# Side-chain replacements in an antibody Fv against a DUF4314 protein

The target is a DUF4314 domain-containing protein from Lachnospiraceae: MSHPIDKKAVYTARYPKGTIIELVEPLEDPYAPKPVGSRFKVDCVDDALQLQGGWLPPQSGSIAVIIEKDKFKIVS

The starting binder is an antibody Fv: VH: QITLKESGPTLVKPTQTLTLTCTFSGFSFRQPGVRISWIRQPPGKALEWLALIDTDDNKYNNPSLKSRLTVTKDTSKNQVVLTMTNMDPVDTATYYCARFNRLFGFYYWGQGTLVTVSS VL: DIQMTQSPSSLSTSVGDRVTITCRASQGISKYLAWYQQKPGKAPKLLIYEASSLWSGVASRFSGSGSGTDFTFTISSLQPEDVATYFCQQYYSANHTFGQGTKLEIK

Structure prediction before any mutation:
């Protein structure tokens, strides 16, 4: 019998602390939308499968990236 | 386990200022991207969003109430505080705090506290 | 403000019946619509997010559909524990708004 996949552990390995990702589609948010090309520095993956971290200039703030919904690529 | 709990007075006189505290555990304002909101529900009526504060200290108020509402946080105590001025009997409601996320909406709620405004 | 109108306001039906509740937004909200269950004296509980996605631990008899302005919430086979008030809520705009609720009872 196979073990259940621990998605948090998989994503933590894929997006370790310090990873820079870049949006390939806009991030829709009622308070702080982020345009295509916005870059985000990963701190960790949380239990809701979100990238916690911070947006890099010219963006700001720390709204999370939703791994299984937002469209982004790793840039470093 | 994630919990939120509202505390404060249950009876307020008209014109007085209401101060409510939301204390939460199982997560922290030291985490980036945390958003906590205040929502109220008058008896038998719809829920009404009041205010939201996030990890970065950004604050947003319902525009119909904006001059009456102040929301602040205490990161070390995992607390959010709502202050609402010039209370009126129409403000009688159950007041909730809830955690917000742009994917899930309001996915964790406190149990609520009933605040009655009367002479 | 985006107004959310639910229908019906109340509904009385039998265990095992299919229940349908609708929610209409006064302007397009894409898929940013949640459904909540609220039992008397309790806080709301999230059931459905993004119009159709089931929240963790929610029974599969609950479902949602729609996008834009017209949304539907369905209970495929009503159970006794489903007696509650159900609310829709939009989170497309910063000023979040809720439907007035649908009170569901078993006759």
């Amino acid at each position: 019998m196979s073990h259940p996949i621990d998605k948090k552990a998989v994503y933590t390995a894929r997006y370790p602390k310090g990873t820079i990702i870049e949006l390939v589609e806009p991030l829709e948010d009622p308070y702080a939308p982020k345009p295509v090309g916005s870059r985000f520095k990963v701190d960790c993956v949380d239990d809701a499968l979100q990238l916690q971290g911070g947006w890099l200039p010219p963006q700001s703030g720390s709204i999370a990236v939703i791994i299984e919904k937002d469209k982004f690529k790793i840039v470093s | 386990q994630i919990t939120l709990k509202e505390s404060g007075p249950t009876l307020v006189k008209p014109t007085q200022t209401l101060t409510l505290t939301c204390t939460f555990s199982g997560f922290s304002f030291r985490q980036p991207g945390v958003r906590i909101s205040w929502i109220r529900q008058p008896p038998g009526k719809a829920l009404e969003w009041l205010a939201l504060i996030d990890t970065d200290d950004n604050k947003y108020n319902n525009p119909s109430l904006k001059s009456r509402l102040t929301v602040t946080k205490d990161t070390s105590k995992n607390q959010v505080v709502l202050t609402m001025t010039n209370m009126d009997p129409v403000d009688t409601a159950t007041y909730y705090c809830a955690r917000f996320n742009r994917l899930f909406g309001f996915y964790y709620w406190g149990q609520g506290t009933l605040v009655t405004v009367s002479s | 403000d985006i107004q959310m109108t639910q229908s019906p306001s109340s509904l009385s039906t039998s265990v095992g019946d299919r229940v349908t509740i609708t929610c209409r937004a006064s302007q397009g909200i894409s898929k940013y619509l949640a459904w909540y269950q609220q039992k008397p004296g309790k806080a709301p509980k999230l059931l459905i997010y993004e119009a159709s996605s089931l929240w963790s631990g929610v029974a599969s008899r609950f479902s949602g559909s729609g996008s834009g302005t017209d949304f539907t919430f369905t209970i495929s086979s009503l159970q006794p524990e489903d007696v509650a008030t159900y609310f829709c809520q939009q989170y497309y705009s910063a000023n979040h708004t809720f439907g007035q609720g649908t009170k569901l009872e078993i006759k």

The site is mostly loops. Target residues Leu27 to Ala32 present acidic Glu28 and Asp29 beside the rings of Pro30 and Tyr31. A second target stretch, Gly61 to Asp70, offers backbone hydrogen bonds, hydrophobic Ile63 and Ile66, and charged Lys69 and Asp70. The target's strand residues Asp46, Gln50 and Gln52 add polar surface near its Ala48.

All structures and binding effects here are computed predictions, with no laboratory measurement behind them. Numbering is sequential along each chain, without an antibody numbering scheme.

## Step 1: heavy-chain Arg35Ala

Predicted affinity following heavy-chain Arg35Ala decreases relative to the starting design. This CDR-H1 arginine forms a salt bridge with target Asp29 and lies against target Tyr31. Alanine has neither the charge nor the reach, which probably explains the loss, although the variant cannot be placed reliably on the target. Arginine stays.

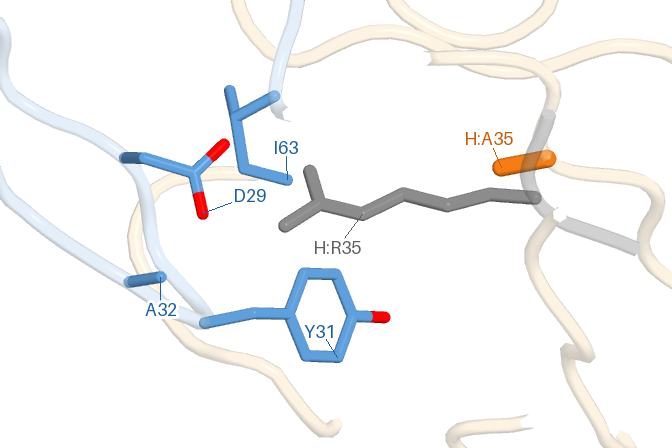
Heavy-chain Arg35Ala, with the old side chain in gray, the new one in orange, and target Asp29, Tyr31, Ala32 and Ile63 in blue. The close-ups each come from a single predicted structure, whose polar contacts are dashed; the discussion ignores those that don't recur across predictions.

## Step 2: heavy-chain Pro32Met, Leu52Tyr, Asp56Ser and Phe104Pro

With heavy-chain Pro32Met, Leu52Tyr, Asp56Ser and Phe104Pro, modelled binding goes down from the start. In the original heavy chain, Pro32 rests against target Gln52 and Gly53, Leu52 meets target Tyr31, Asp56 hydrogen-bonds to target Ser62, and Phe104 grazes target Ala48.

The variant's binding geometry is uncertain. Shortening a hydrogen-bonding side chain or putting proline into CDR-H3 could hurt, but the effects cannot be separated. The set is dropped.

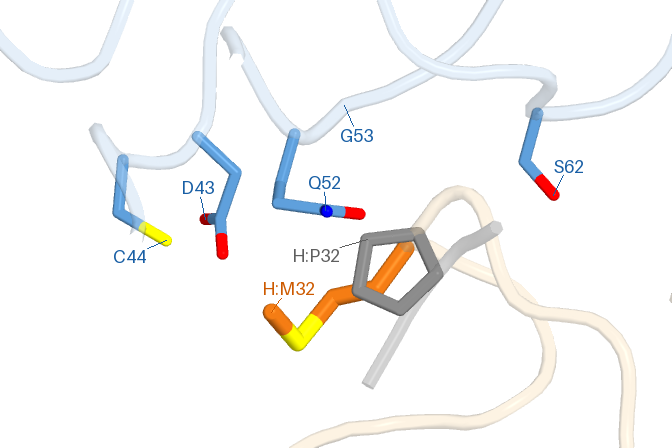
Heavy-chain Pro32Met with target Asp43, Gln52, Gly53 and Ser62.

## Step 3: light-chain Ser93Thr

The light-chain Ser93Thr variant is predicted to bind about as well as the starting design. Either side chain at this CDR-L3 position only brushes target Pro30, so the added methyl group seems to find little to do. Serine is retained.

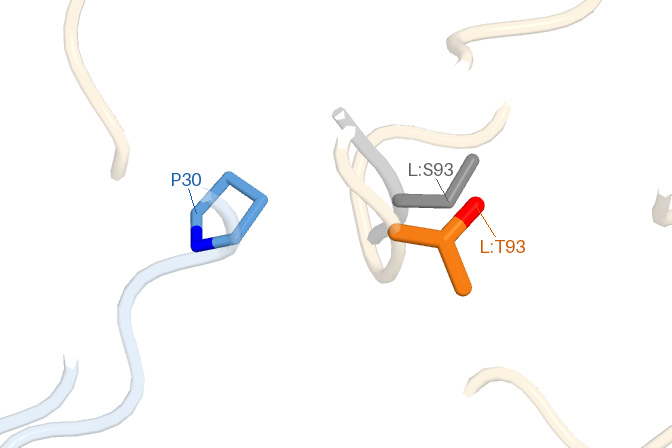
Light-chain Ser93Thr beside target Pro30.

## Step 4: heavy-chain Arg102Tyr

Computed binding strength for heavy-chain Arg102Tyr seems lower than for the start. This CDR-H3 arginine lies along target Leu27, Asp29 and Ile66, hydrogen-bonds to the backbone of target Ala64, and pairs with the charge of target Asp70. A rigid, neutral ring is presumably a poor substitute for a flexible cation in these acidic surroundings, though no dependable complex emerges to confirm it. Tyrosine is rejected.

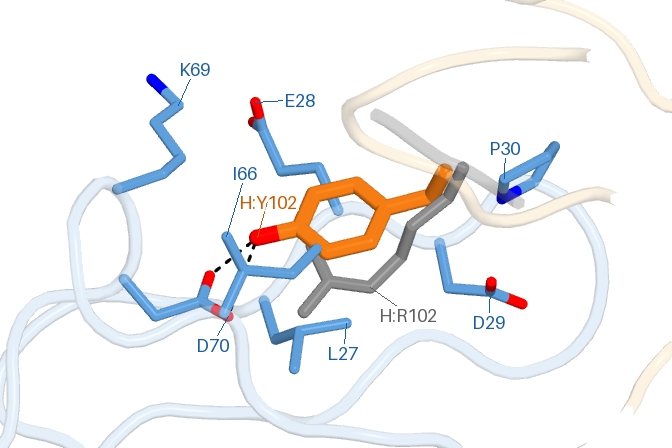
Heavy-chain Arg102Tyr among target Leu27, Asp29, Ile66 and Asp70.

## Step 5: heavy-chain Gly33Ser, Asp56Asn and Arg102Asn; light-chain Ala94Gly

Heavy-chain Gly33Ser, Asp56Asn and Arg102Asn with light-chain Ala94Gly: likely on par with the start, by prediction. In the heavy chain, Ser33 trades glycine's bonds to target Ser62 for bonds to target Gln52 and Ala64, and adds packing on target Ile63 and Ala64. Heavy-chain Asn56 keeps a bond to target Ser62. Heavy-chain Asn102 gives up the salt bridge but hydrogen-bonds to target Glu28 and Lys69. Light-chain Gly94 keeps its backbone bond to target Tyr31 while losing the packing.

Gains and losses may cancel, so none of these replacements is shown to be neutral alone. The starting design remains the best design so far.

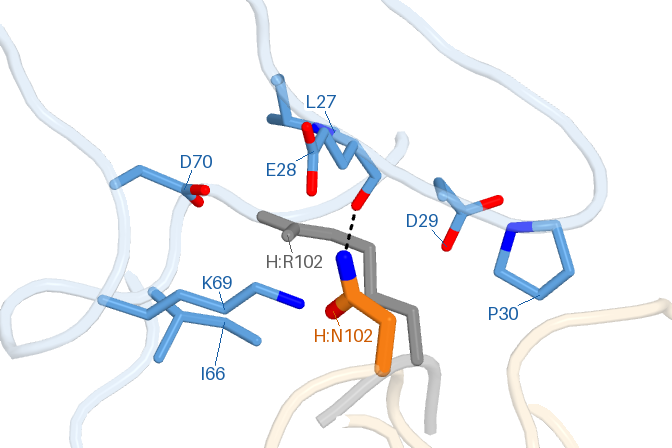
Heavy-chain Arg102Asn with target Glu28, Asp29, Lys69 and Asp70.

## Step 6: heavy-chain Tyr60Leu

Following heavy-chain Tyr60Leu, predicted affinity decreases from the start. The CDR-H2 tyrosine sits against target Tyr31. The leucine variant has no trustworthy docked structure, but a shorter, branched side chain plausibly covers that ring less well than another flat ring does. Leucine is not kept.

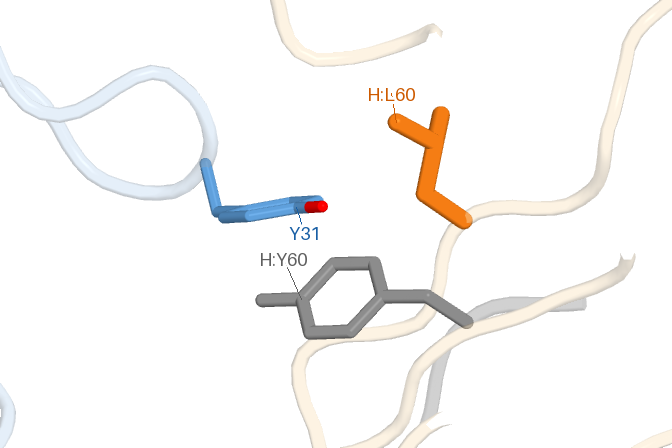
Heavy-chain Tyr60Leu next to target Tyr31.

## Step 7: heavy-chain Arg102Gly

What happens to modelled binding with heavy-chain Arg102Gly is that it falls below that of the start. Glycine removes the whole side chain that reaches target Leu27, Ile66 and Asp70, and may also loosen CDR-H3. Both explanations are inferences, since the variant's placement is unresolved. Arginine stays.

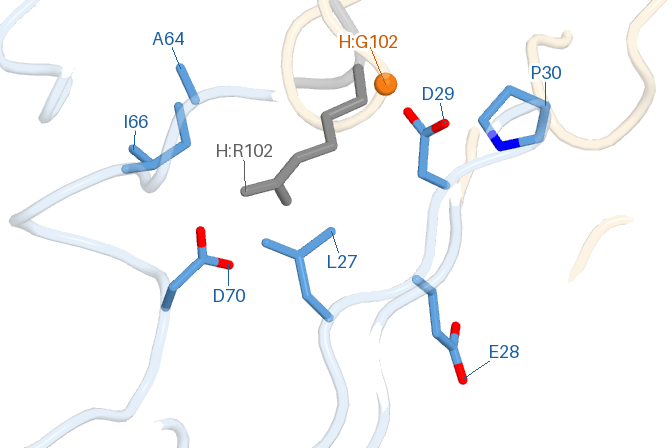
Heavy-chain Arg102Gly with target Leu27, Asp29, Ala64, Ile66 and Asp70.

## Step 8: heavy-chain Arg35Ser and Asn101Asp; light-chain Tyr92Phe and Ala94Glu

The variant with heavy-chain Arg35Ser and Asn101Asp plus light-chain Tyr92Phe and Ala94Glu is predicted to be a far weaker binder than the start. Beforehand, heavy-chain Arg35 pairs with target Asp29 and heavy-chain Asn101 bonds to target Gln50. Light-chain Tyr92 skims target Pro30, and light-chain Ala94 holds target Tyr31.

No reliable complex is obtained. Removing a positive charge while adding two negative ones probably suits this acidic site badly, but no single replacement can take the blame. All are discarded.

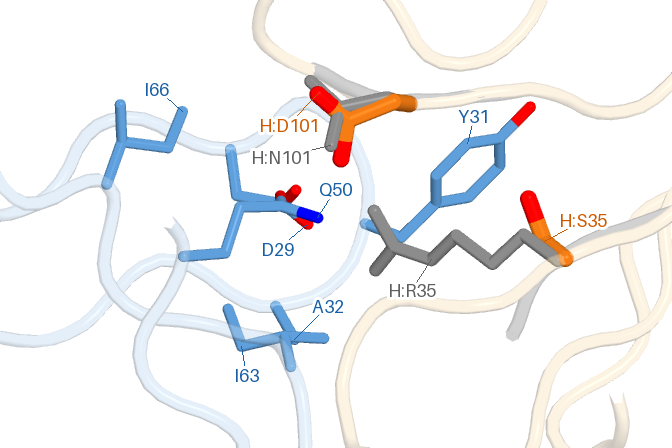
Heavy-chain Arg35Ser and Asn101Asp, laid onto the earlier design's pose, with target Asp29, Tyr31, Gln50 and Ile66.

## Step 9: light-chain His96Gln

Predicted binding strength for light-chain His96Gln seems higher than for the start. The CDR-L3 histidine touches target Pro30 and Tyr31 and hydrogen-bonds to the latter. Glutamine keeps only the hydrogen bond, so the contacts do not explain the gain. Its flexible amide may simply make that bond with less strain. This becomes the best design so far.

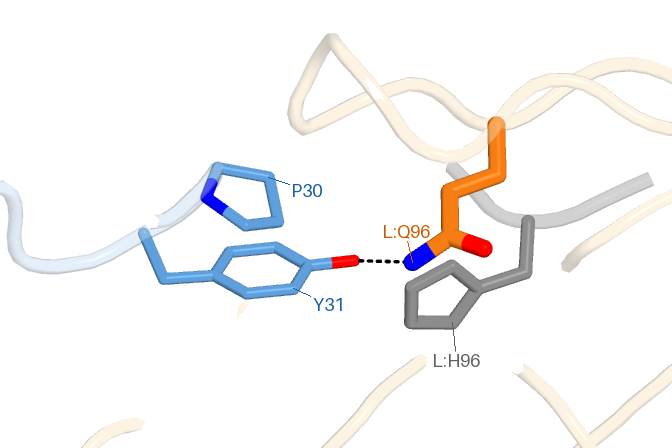
Light-chain His96Gln with target Pro30 and Tyr31.

## Step 10: light-chain Ala94Leu

Light-chain Ala94Leu: likely a poorer binder than the best design so far, according to the prediction. Both residues lie against target Tyr31 and bond to it through their backbone, leaving no obvious cause in the contacts. Leucine's bulk might crowd a ring that the binder already surrounds. Alanine stays.

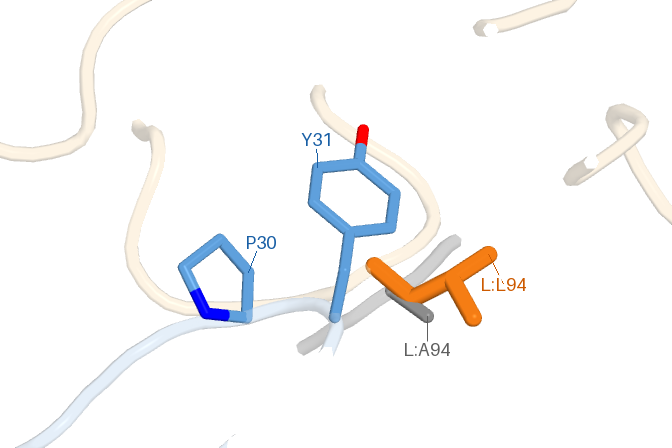
Light-chain Ala94Leu with target Pro30 and Tyr31.

## Step 11: heavy-chain Tyr60Phe

Computed affinity after heavy-chain Tyr60Phe is maintained at about the level of the best design so far. Phenylalanine meets target Tyr31 as tyrosine does. Together with the leucine result, this suggests that the aromatic ring matters and the hydroxyl is dispensable. With no gain, the replacement is not carried into the next step.

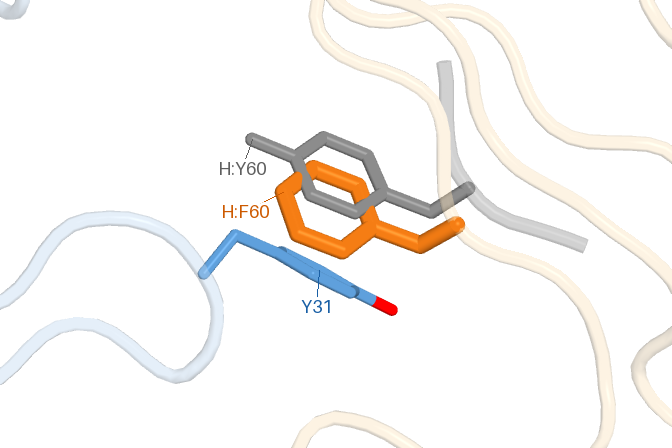
Heavy-chain Tyr60Phe beside target Tyr31.

## Step 12: heavy-chain Pro32Tyr

With heavy-chain Pro32Tyr, predicted binding goes up from the best design so far. In that design the CDR-H1 proline contacts only target Gln52, whereas tyrosine spreads across target Asp43, Gln52, Gly53 and Ser62. Elsewhere, heavy-chain Arg102 gains a bond to the backbone of target Glu28, and heavy-chain Leu103 leaves target Lys69.

Broader coverage by the ring is a plausible cause, as is release of proline's backbone constraint. Tyrosine is carried forward.

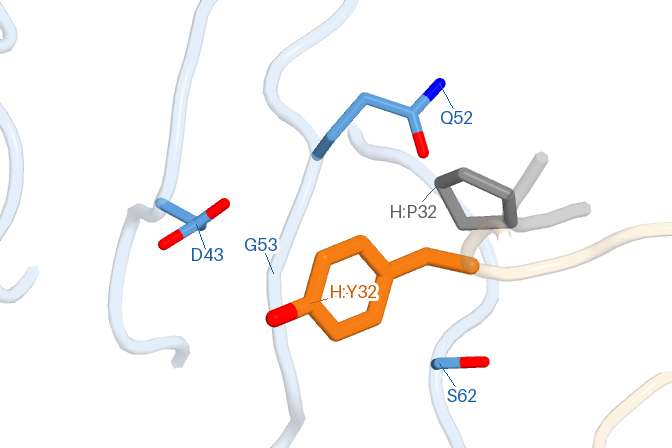
Heavy-chain Pro32Tyr with target Asp43, Gln52, Gly53 and Ser62.

## Step 13: heavy-chain Asn101Gln

The heavy-chain Asn101Gln variant is much the same as the best design so far in modelled binding. Both amides hydrogen-bond to target Gln50, so the extra length appears tolerated. Heavy-chain Arg102 loses its new bond to target Glu28 with no evident net cost. Asparagine is retained.

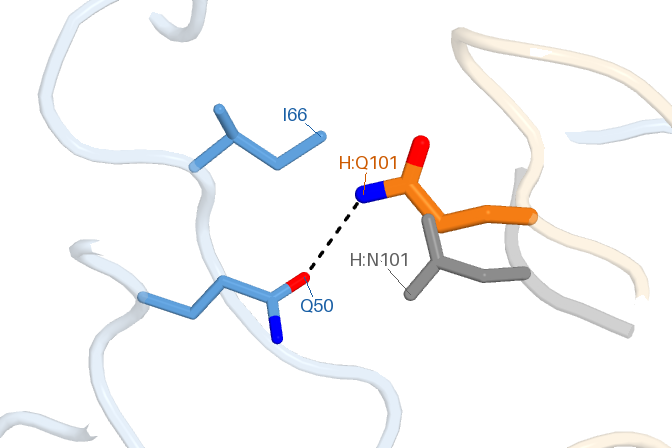
Heavy-chain Asn101Gln with target Gln50 and Ile66.

## Step 14: heavy-chain Arg102Val

Expected binding strength for heavy-chain Arg102Val is lower than for the best design so far. Valine touches target Pro30 and Lys69, but makes neither the salt bridge to target Asp70 nor the bonds to the target backbone. The binder shifts, picking up packing on target Ile66 and Ala48 through other residues while heavy-chain Gly33 loses its bond to target Ser62.

Nonpolar contact apparently cannot make up for the polar anchoring, which fits the tyrosine and glycine results. Asparagine, tolerated in a combination, still makes hydrogen bonds here. Arginine stays.

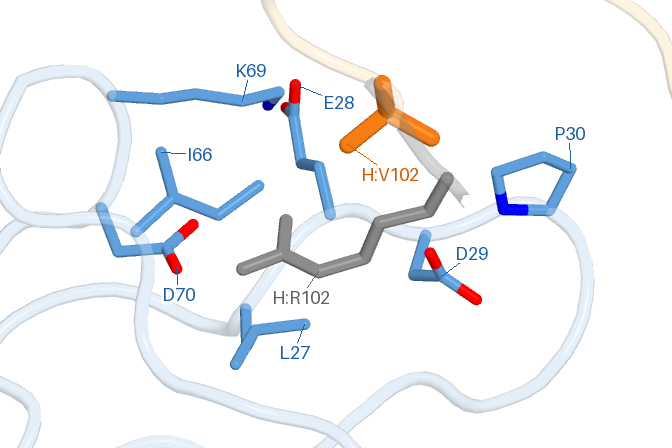
Heavy-chain Arg102Val with target Glu28, Pro30, Ile66, Lys69 and Asp70.

## Step 15: heavy-chain Gly33Ser

Heavy-chain Gly33Ser on its own: predicted to be a better binder than the best design so far. Glycine offers only a backbone bond to target Ser62. Serine bonds to the backbone of that residue, nestles against it and target Ile63, and uses its own backbone to bond to target Gln52. Neighboring heavy-chain Tyr32 exchanges its contacts with target Asp43, Gly53 and Ser62 for target Asp46.

A small hydroxyl side chain seems to fill space while satisfying exposed target backbone. Serine is kept.

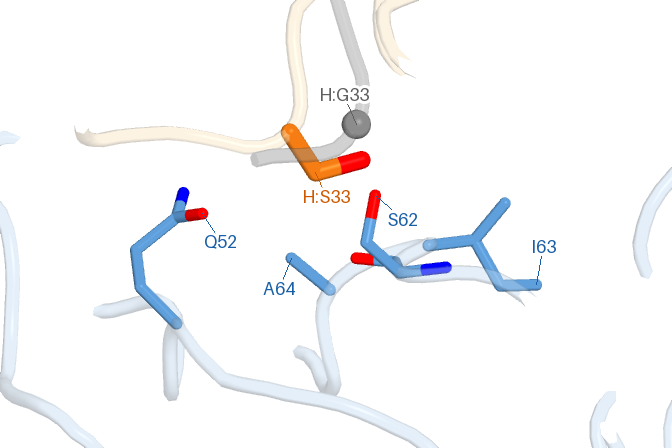
Heavy-chain Gly33Ser with target Gln52, Ser62, Ile63 and Ala64.

## Step 16: heavy-chain Tyr60Phe and Asn101Asp; light-chain Tyr32Asn and Ser93Thr

Following heavy-chain Tyr60Phe and Asn101Asp with light-chain Tyr32Asn and Ser93Thr, predicted affinity increases over the best design so far. Heavy-chain Phe60 still meets target Tyr31, and heavy-chain Asp101 preserves the bond to target Gln50. Light-chain Asn32 loses tyrosine's bond to target Glu28 and finds no lasting partner, while light-chain Thr93 only grazes target Pro30 and Tyr31. Heavy-chain Phe104 settles against target Ala48, and heavy-chain Tyr32 leaves target Asp46.

These contacts do not clearly explain the gain. The phenylalanine and threonine are each neutral alone in earlier designs, which hints at the other replacements or a joint effect. All four are kept.

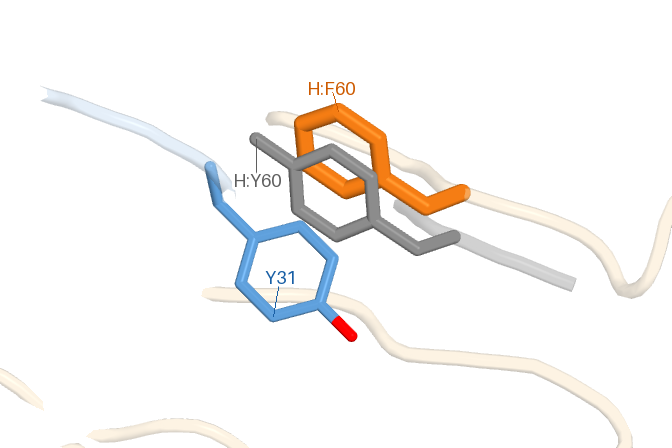
Heavy-chain Tyr60Phe with target Tyr31.

## The final design

The design from step 16 is the best overall and is predicted to bind far better than the start, with a confidently modelled interface. It carries heavy-chain Pro32Tyr, Gly33Ser, Tyr60Phe and Asn101Asp, and light-chain Tyr32Asn, Ser93Thr and His96Gln.

Its sequence is: VH: QITLKESGPTLVKPTQTLTLTCTFSGFSFRQYSVRISWIRQPPGKALEWLALIDTDDNKFNNPSLKSRLTVTKDTSKNQVVLTMTNMDPVDTATYYCARFDRLFGFYYWGQGTLVTVSS VL: DIQMTQSPSSLSTSVGDRVTITCRASQGISKNLAWYQQKPGKAPKLLIYEASSLWSGVASRFSGSGSGTDFTFTISSLQPEDVATYFCQQYYTANQTFGQGTKLEIK

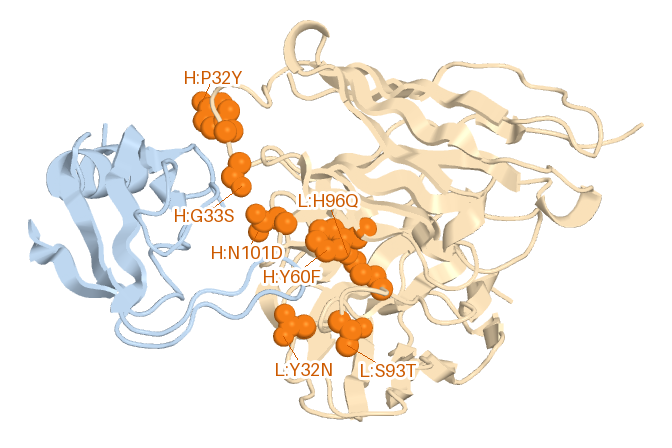
The final complex, with the target in pale blue, the binder in pale orange, and side chains that differ from the start as orange spheres.

## What this target wants from a binder

The predictions favor arginines at heavy-chain 35 and 102, paired with target Asp29 and Asp70. Around target Tyr31 they favor an aromatic ring at heavy-chain 60, a small residue at light-chain 94 and a hydrogen-bonding glutamine at light-chain 96. Heavy-chain Leu52 and Phe100 also line that ring, though neither is tested alone.

Near target Gln52 and Ser62, the predictions prefer tyrosine at heavy-chain 32 and serine at heavy-chain 33, with heavy-chain Asp56 supplying further hydrogen bonds. Heavy-chain 101 accepts several polar side chains that reach target Gln50.

They argue against replacing either arginine alone with the neutral residues tried, putting leucine at heavy-chain 60 or light-chain 94, and adding acidic residues while removing the partner of target Asp29.